# Side-chain swaps in a nanobody designed against ribosomal protein uS15

Target, small ribosomal subunit protein uS15 from Pseudomonadota: MSLSTEKKAAIVAEFGRDAKDTGSSEVQIALLTAQINHLQAHFAEHKKDHHGRRGLLRMVSRRRKLLDYLKRTDLALYQSTIARLGLRR

Starting nanobody (VHH): EVQLVESGGGLVQPGGSLTLSCAASGFPIIDFVMAWYRQAPGKKRELVAGINTLGRKVYMDSVKGRFTISRDNAKNSVYLQMNSLRAEDTAVYYCAAFRFTAIGIIDYWGQGTLVTVSS

Co-folded model of the target and the binder:
């Protein structure tokens, strides 16, 4: 299960440098965050999907790595990104 | 009640101009990414232009230099100025609003306004 094309484009519009910027760390963090939240809602309704839970855990781990990278390389952008995504703490 | 109401669509000849308006009610747009999407018959709905909460604008390649998105937070409205219209711009145009929260993406959509470009 994945985000709609419209929501992905809105994420790129908010966080990206242009409409095609899917590669920057802040865009990837935002895309992962939206997908994680989407899947968490799915698993609240479908508690038996154990395979999908492993995919969710891999996404959370990947987002952590990107956040750690962004914090090291651009602290101001890291802080803005987590604030706009509601990821503080 | 949350509402986005588009207006300004119509029939126009190639090379002509239209201004689309989107009036929001029930919420302030200041914290939202505002965007115009379009859907032509038989095609998927696609982003045309977006304007983020800081005023930064993005456009799809085929409309760059011809279309201009703007927002007026005081009037709670978003606009799309469309110049040099072409037949391929014919579509239903939708206003959309997105807010990113800790638990997901809030999205609001208008009903759409038809733009027809034909000779």
């Amino acid at each position: 299960m994945s985000l709609s094309t419209e929501k992905k484009a809105a994420i790129v519009a908010e966080f990206g440098r242009d409409a095609k910027d899917t590669g920057s760390s802040e865009v990837q963090i935002a895309l992962l965050t939206a997908q994680i939240n989407h899947l968490q809602a799915h698993f609240a309704e479908h508690k038996k999907d154990h395979h999908g839970r492993r995919g969710l855990l891999r996404m959370v781990s990947r987002r952590r790595k990107l956040l750690d990278y962004l914090k090291r390389t651009d602290l101001a952008l890291y802080q803005s990104t987590i604030a706009r995504l509601g990821l503080r703490r | 009640e949350v509402q986005l109401v588009e207006s300004g669509g119509g029939l126009v000849q190639p090379g002509g101009s239209l201004t689309l308006s989107c009036a929001a009610s029930g919420f302030p747009i200041i914290d939202f990414v505002m965007a115009w999407y379009r859907q032509a018959p038989g095609k998927k709905r696609e982003l045309v232009a977006g304007i983020n909460t800081l005023g930064r604008k993005v456009y799809m390649d085929s409309v760059k230099g011809r279309f201009t998105i703007s927002r007026d937070n005081a009037k709670n409205s978003v606009y799309l100025q469309m110049n040099s219209l072409r037949a391929e711009d014919t579509a239903v145009y939708y206003c959309a609003a997105f807010r990113f929260t800790a638990i997901g993406i809030i999205d609001y959509w208008g009903q759409g306004t038809l733009v027809t470009v034909s000779s």

The site centers on the target's helical stretch from E6 to F15 and the following loop, G16 to K20. Target residues A34, N37, S80 and R84 to G86 border it. Numbering is sequential along each chain and follows no antibody scheme. All structures and binding effects are computed, not measured.

Each design is made from the best one so far, called the reference, and compared with it. The starting nanobody is the first reference.

## F100→I

Binder F100, in CDR3, rests against target A10, I11, E14 and F15. The F100→I variant is predicted to lose much of its affinity. No reliable bound arrangement emerges. Isoleucine is still hydrophobic, so this patch probably needs the reach and flat face of the ring as well.

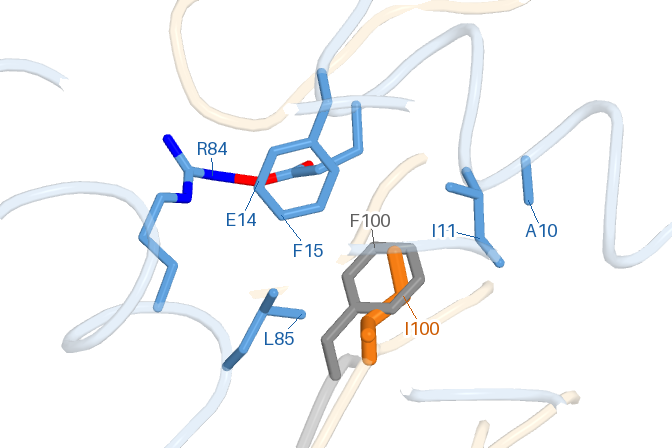
F100→I near target A10, I11, E14 and F15, with the old side chain gray, the new one orange and target residues blue. These views use one predicted model apiece and draw its polar contacts as dashes; the text follows the consensus of the predictions, so the two can differ.

## F100→Y + I105→V

Both swaps lie in CDR3, where F100 covers the same patch and I105 touches target K7 and I11. This variant is predicted to bind far worse, and its placement on the target is uncertain. The added hydroxyl may be hard to bury, or the shorter valine may leave a gap, but the two effects cannot be separated.

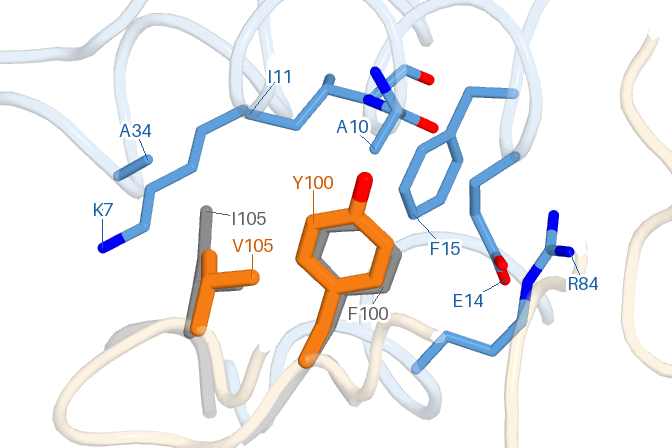
F100→Y + I105→V with target K7, A10, I11, E14 and F15.

## A102→Q

Binder A102, in CDR3, hydrogen-bonds through its backbone to target N37 and lies against target G86. With A102→Q, the binder is expected to rank below the reference. The model gives no dependable contacts, though a long, flexible glutamine may fit poorly so close to the target backbone.

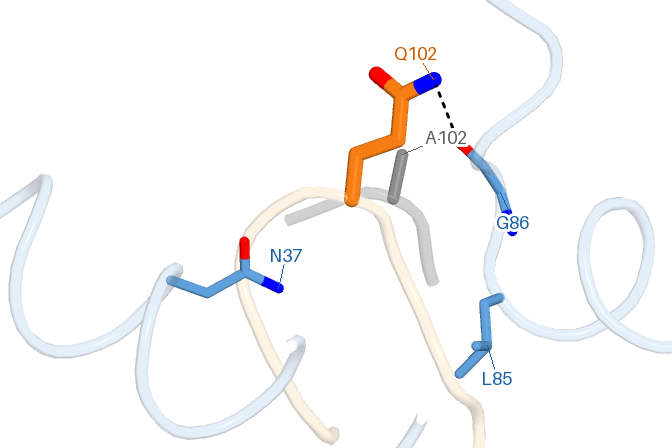
A102→Q with target N37, L85 and G86.

## V58→I + A102→P

Binder V58, in CDR2, sits on target A13, D18 and A19, while binder A102 meets target N37 and G86. The double variant is computed to engage the target more strongly than the reference does, and both swaps are carried forward.

I58 keeps the partners of valine, whereas P102 only grazes target N37, L85 and G86. Isoleucine may fill its space better and proline may stiffen CDR3, but neither can be credited alone.

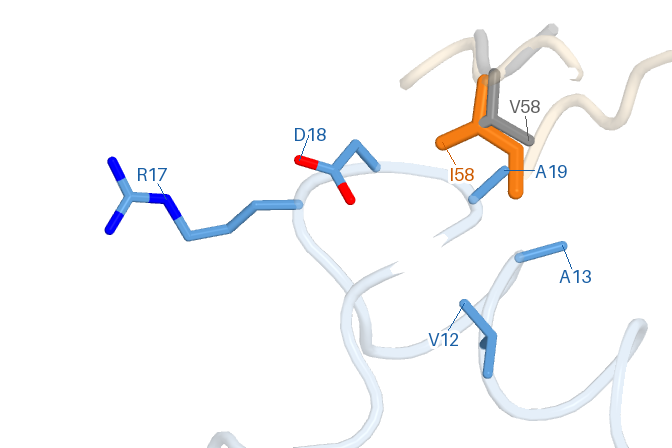
V58→I with target A13, D18 and A19.

## F100→P

In the new reference, binder F100 contacts target I11, E14 and F15. The F100→P variant suffers a large loss of predicted affinity and cannot be placed with confidence. Proline removes the aromatic ring and restricts the backbone, either of which could unsettle CDR3.

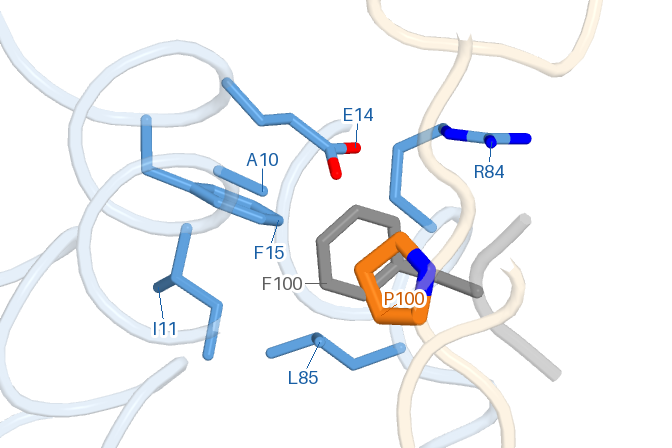
F100→P with target I11, E14 and F15.

## D107→S

Binder D107, in CDR3, lies against target K7 without forming a salt bridge. The D107→S variant binds far worse in the prediction. Serine hardly reaches the lysine. The loss of both contact and negative charge beside a positive side chain is the likely cause.

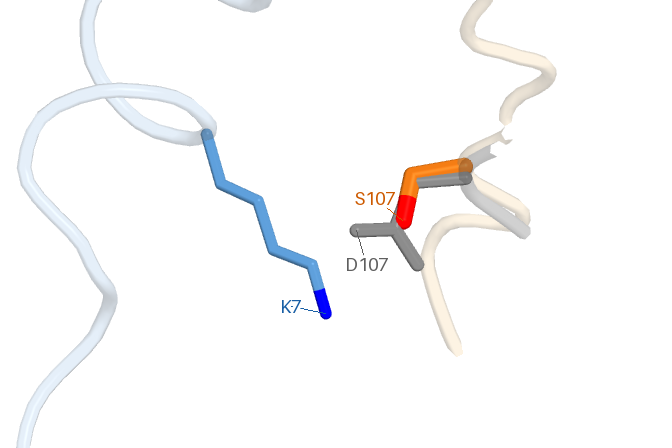
D107→S with target K7.

## D107→E

This swap lengthens the acidic binder side chain beside target K7 by one methylene. With D107→E, the binder is predicted to rank above the reference, which it replaces.

E107 forms a salt bridge with target K7, probably because the extra length brings the charges together. Elsewhere, binder V33 gains contact with target A13, and binder T53 gains packing and a backbone hydrogen bond with target E14. The whole binder may therefore sit more snugly on the helix.

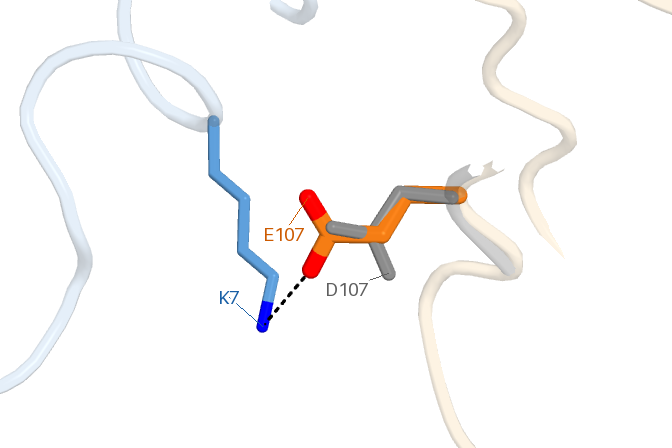
D107→E with target K7.

## L54→G + E107→Y

Binder L54, in CDR2, brushes target S80 and R84, and binder E107 holds the salt bridge to target K7. The double variant is modelled as engaging the target far less strongly than the reference does. Its bound position is unresolved. Tyrosine cannot replace the charge pairing and glycine may loosen CDR2, so either swap could be responsible.

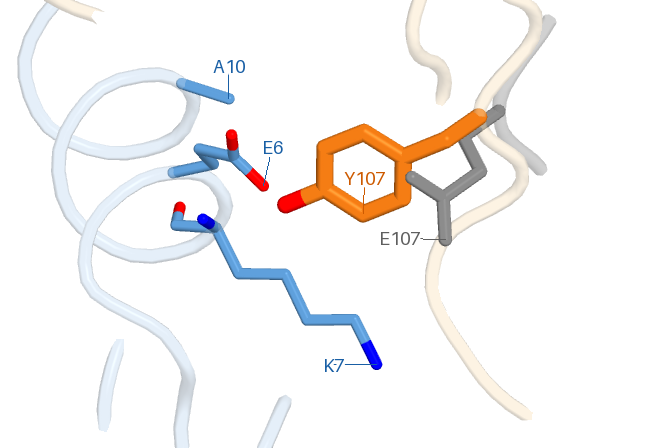
E107→Y with target E6, K7 and A10.

## L54→N

Here binder L54, in light contact with target S80 and R84, changes alone to a polar residue of similar size. The L54→N variant is predicted to lose a great deal of affinity.

N54 just reaches target R84, and neighboring binder T53 no longer packs against target E14. These small changes do not fully explain so large a drop. Leucine may help hold CDR2 in position.

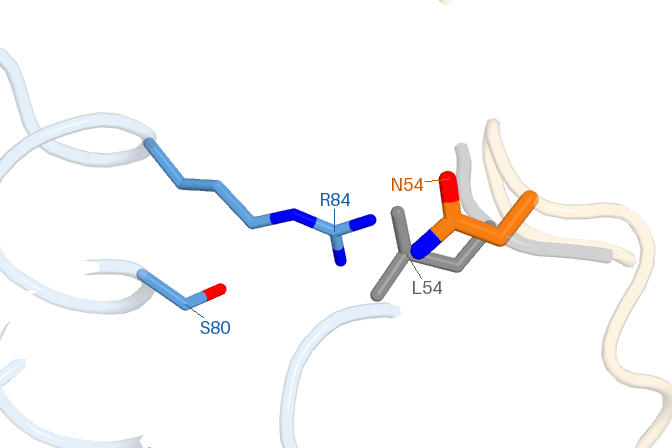
L54→N with target S80 and R84.

## V33→L

Binder V33, in CDR1, touches target A13 and E14. The V33→L variant is predicted to bind better and becomes the reference.

L33 keeps both partners and also reaches target A10. At target K7, binder E107 gains packing while binder I105 loses it. The two target alanines offer a low, nonpolar surface, which the longer leucine probably covers more completely.

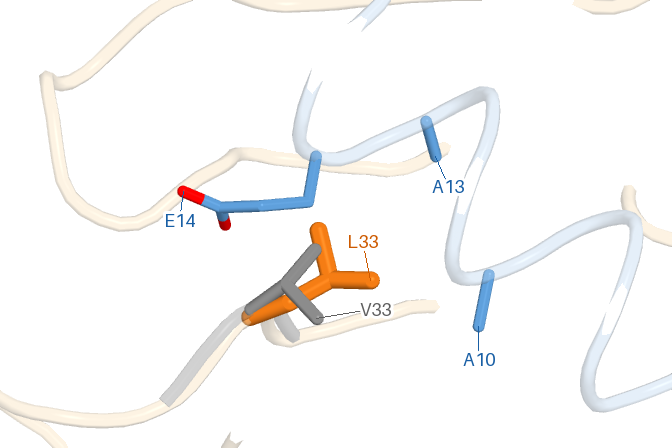
V33→L with target A10, A13 and E14.

## N52→H

Binder N52, in CDR2, lies against target E14 and hydrogen-bonds to its backbone. With N52→H, the binder is expected to rank far below the reference.

H52 still touches and hydrogen-bonds to target E14, but no longer to its backbone. Binder T53 loses its hydrogen bonds to that glutamate and binder L33 loses contact with it, although binder F100 picks up target A10. The bulkier ring seems to disrupt a network that the compact amide supports.

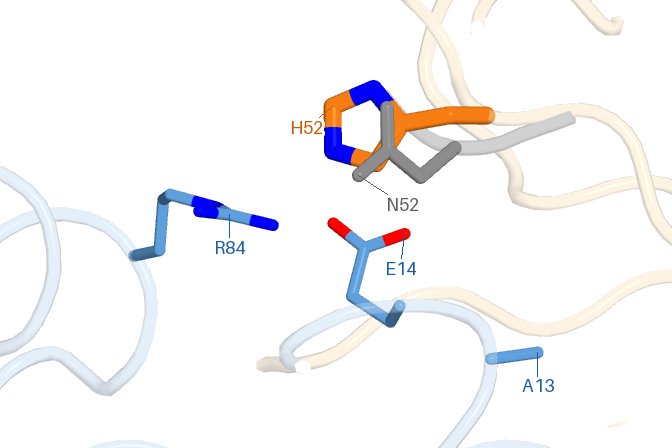
N52→H with target A13, E14 and R84.

## L33→W + G104→S

Binder L33 covers target A10, A13 and E14, while G104 in CDR3 only skims target N37. This variant is computed to engage the target much less strongly than the reference does. No trustworthy complex results. Tryptophan may be too large for the space against the helix, though a contribution from serine cannot be excluded.

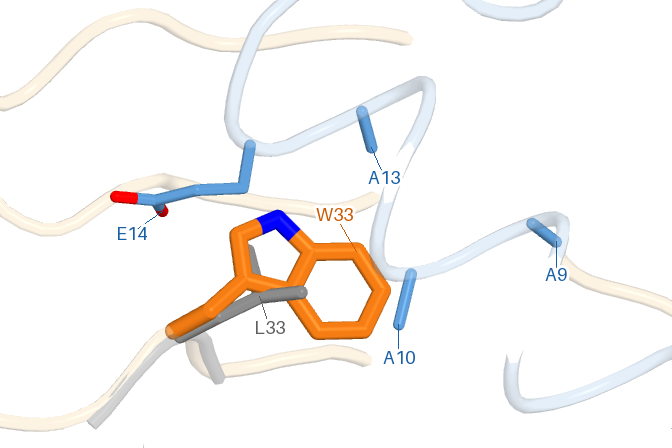
L33→W with target A9, A10, A13 and E14.

## I29→V

Binder I29, in CDR1, has no consistent contact with the target. The I29→V variant roughly keeps its predicted affinity, and the reference is unchanged. Valine also stays off the interface, which probably explains why trimming a carbon here matters little.

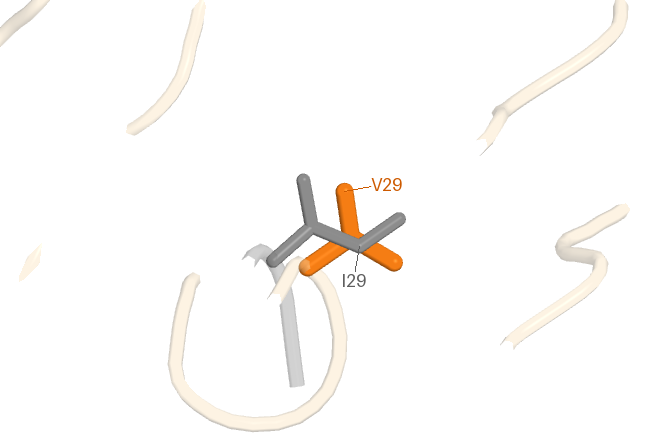
I29→V, with no target residue near enough to be drawn.

## F98→W + F100→M

In CDR3, F98 touches target A10, and F100 touches target I11, E14 and F15. The double variant is predicted to bind worse.

W98 spreads over target E6, K7 and A10, but M100 leaves its patch for target A34 and L85. Binder R45, R56 and I105 gain packing on target E6, R17 and K7, respectively. Meanwhile, binder L33 and I105 lose target E14 and I11, and binder P102 loses its hydrogen bond to target N37. The new contacts apparently fail to replace the central ones, although neither swap is isolated.

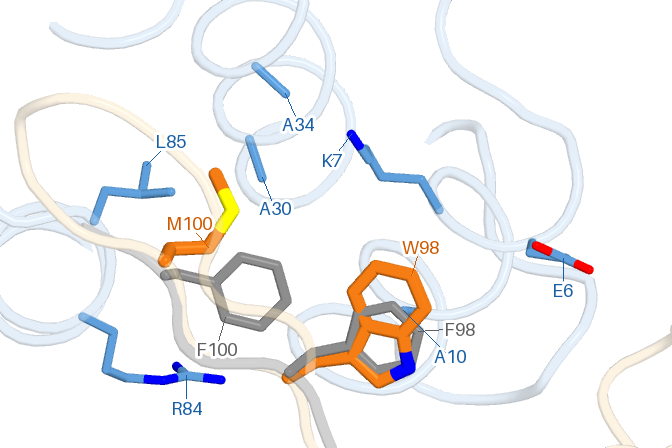
F98→W + F100→M with target E6, K7, A10, A34 and L85.

## T53→A + F100→M

Binder T53, in CDR2, packs against target E14 and hydrogen-bonds to it through both backbone and side chain. Binder F100 covers target I11, E14 and F15. With both swaps, the binder is predicted to rank below the reference.

A53 makes no lasting contact, and M100 touches target I11 and L85 but neither E14 nor F15. Binder L54 loses target R84, while binder F98 and I105 gain target K7. Both swapped positions give up target E14, so either may account for the decline.

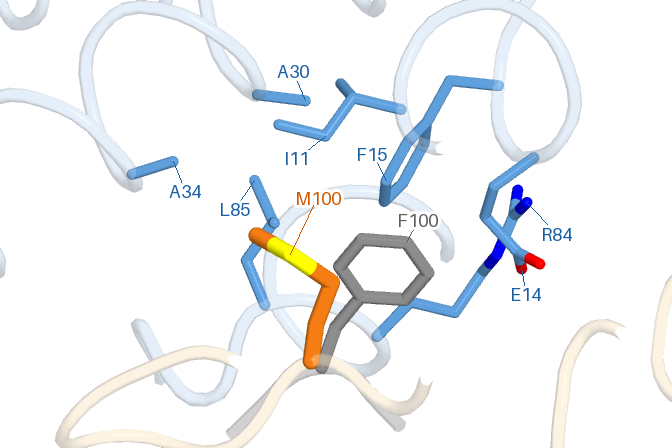
F100→M with target I11, E14, F15 and L85.

## G104→E

Binder G104 lies at the rim of the interface, in marginal contact with target N37. The G104→E variant is modelled as engaging the target about as strongly as the reference does, and is not carried forward. E104 likewise only skims that asparagine, so the added side chain probably faces solvent. This tolerance suggests that tryptophan is the greater problem in L33→W + G104→S.

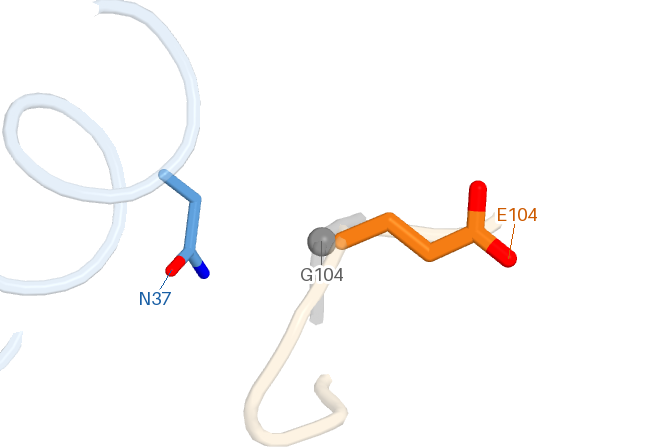
G104→E with target N37.

## P102→H

In the current reference, binder P102 makes a backbone hydrogen bond to target N37 and rests on target G86. The P102→H variant keeps about the same predicted affinity, so proline stays.

H102 preserves both contacts and adds a backbone-to-backbone hydrogen bond with target L85, while binder F100 gains target A10. These additions bring no clear benefit. Because histidine is tolerated, size alone cannot explain the result for A102→Q, which arises in a different background.

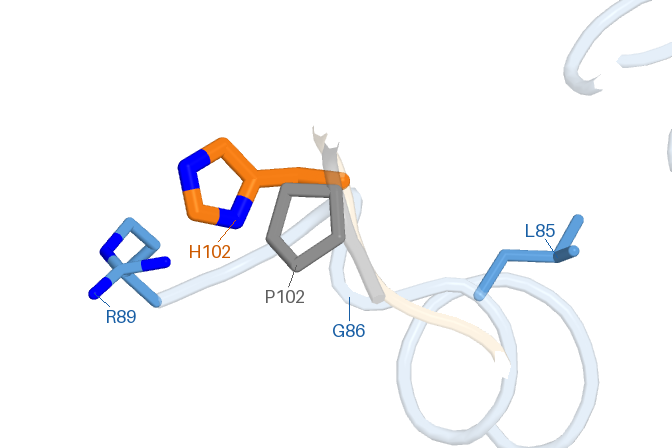
P102→H with target L85, G86 and R89.

## I58→V + P102→A

These swaps restore the starting residues where binder I58 meets target A13, D18 and A19, and binder P102 meets target N37 and G86. The variant is predicted to bind about the same, and the reference keeps I58 and P102.

V58 and A102 make the same contacts as the residues they replace. Binder R56 gains packing on target R17, and binder E107 loses packing on target K7. The earlier advantage of V58→I + A102→P thus seems to depend on context, fading once the binder carries L33 and E107.

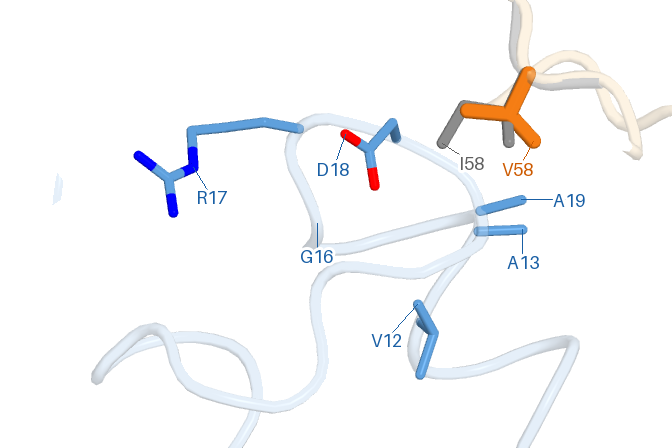
I58→V with target A13, D18 and A19.

## R56→S

Binder R56, in CDR2, hydrogen-bonds to the backbone of target G16. With R56→S, the binder is expected to rank alongside the reference, which is retained. S56 has no stable contact with the target. The arginine's bond probably adds little, since it competes with water and requires ordering a flexible side chain.

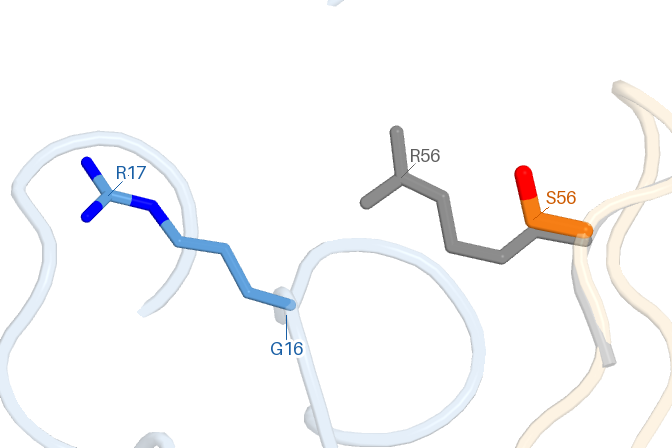
R56→S with target G16 and R17.

## V33→L + V58→I + A102→P + D107→E

The best design overall carries these four swaps. It is predicted to bind far better than the starting nanobody, and its interface is modelled with confidence.

Final sequence: EVQLVESGGGLVQPGGSLTLSCAASGFPIIDFLMAWYRQAPGKKRELVAGINTLGRKIYMDSVKGRFTISRDNAKNSVYLQMNSLRAEDTAVYYCAAFRFTPIGIIEYWGQGTLVTVSS

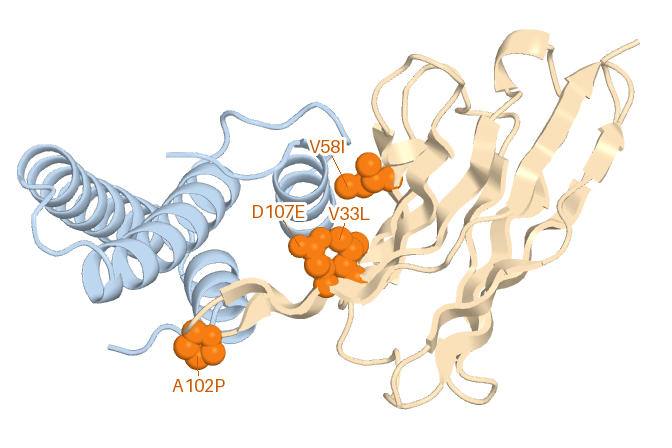
The whole final complex, with the target pale blue, the binder pale orange and the side chains that differ from the start as orange spheres.

The predictions favor a binder that covers the target helix with well-fitted nonpolar side chains. Phenylalanine is preferred at binder position 100, over target I11, E14 and F15. Every design that replaces it fares worse, although tyrosine and methionine appear only alongside other swaps. At binder position 33, leucine spans target A10, A13 and E14 and outperforms valine, whereas tryptophan is probably too large.

Around this core, the predictions favor polar groups of matching length. Glutamate at binder position 107 reaches target K7 for a salt bridge, and both designs that remove the negative charge fare far worse. Target E14 appears best served by small hydrogen-bonding residues, binder N52 and T53, with leucine nearby at position 54. Histidine at 52 and asparagine at 54 are swaps to avoid.

The binder framework also contacts the site: Y37, R45 and W109 meet target E6, L47 meets target A9, and D61 pairs with target K20. These positions are never varied, so their importance is untested. Binder positions 29, 56, 58, 102 and 104 each accept some change with little predicted effect, though glutamine at 102 is disfavored in the starting design. Overall, the predictions favor preserving the fit around target K7, I11 and E14 over adding contacts at the rim.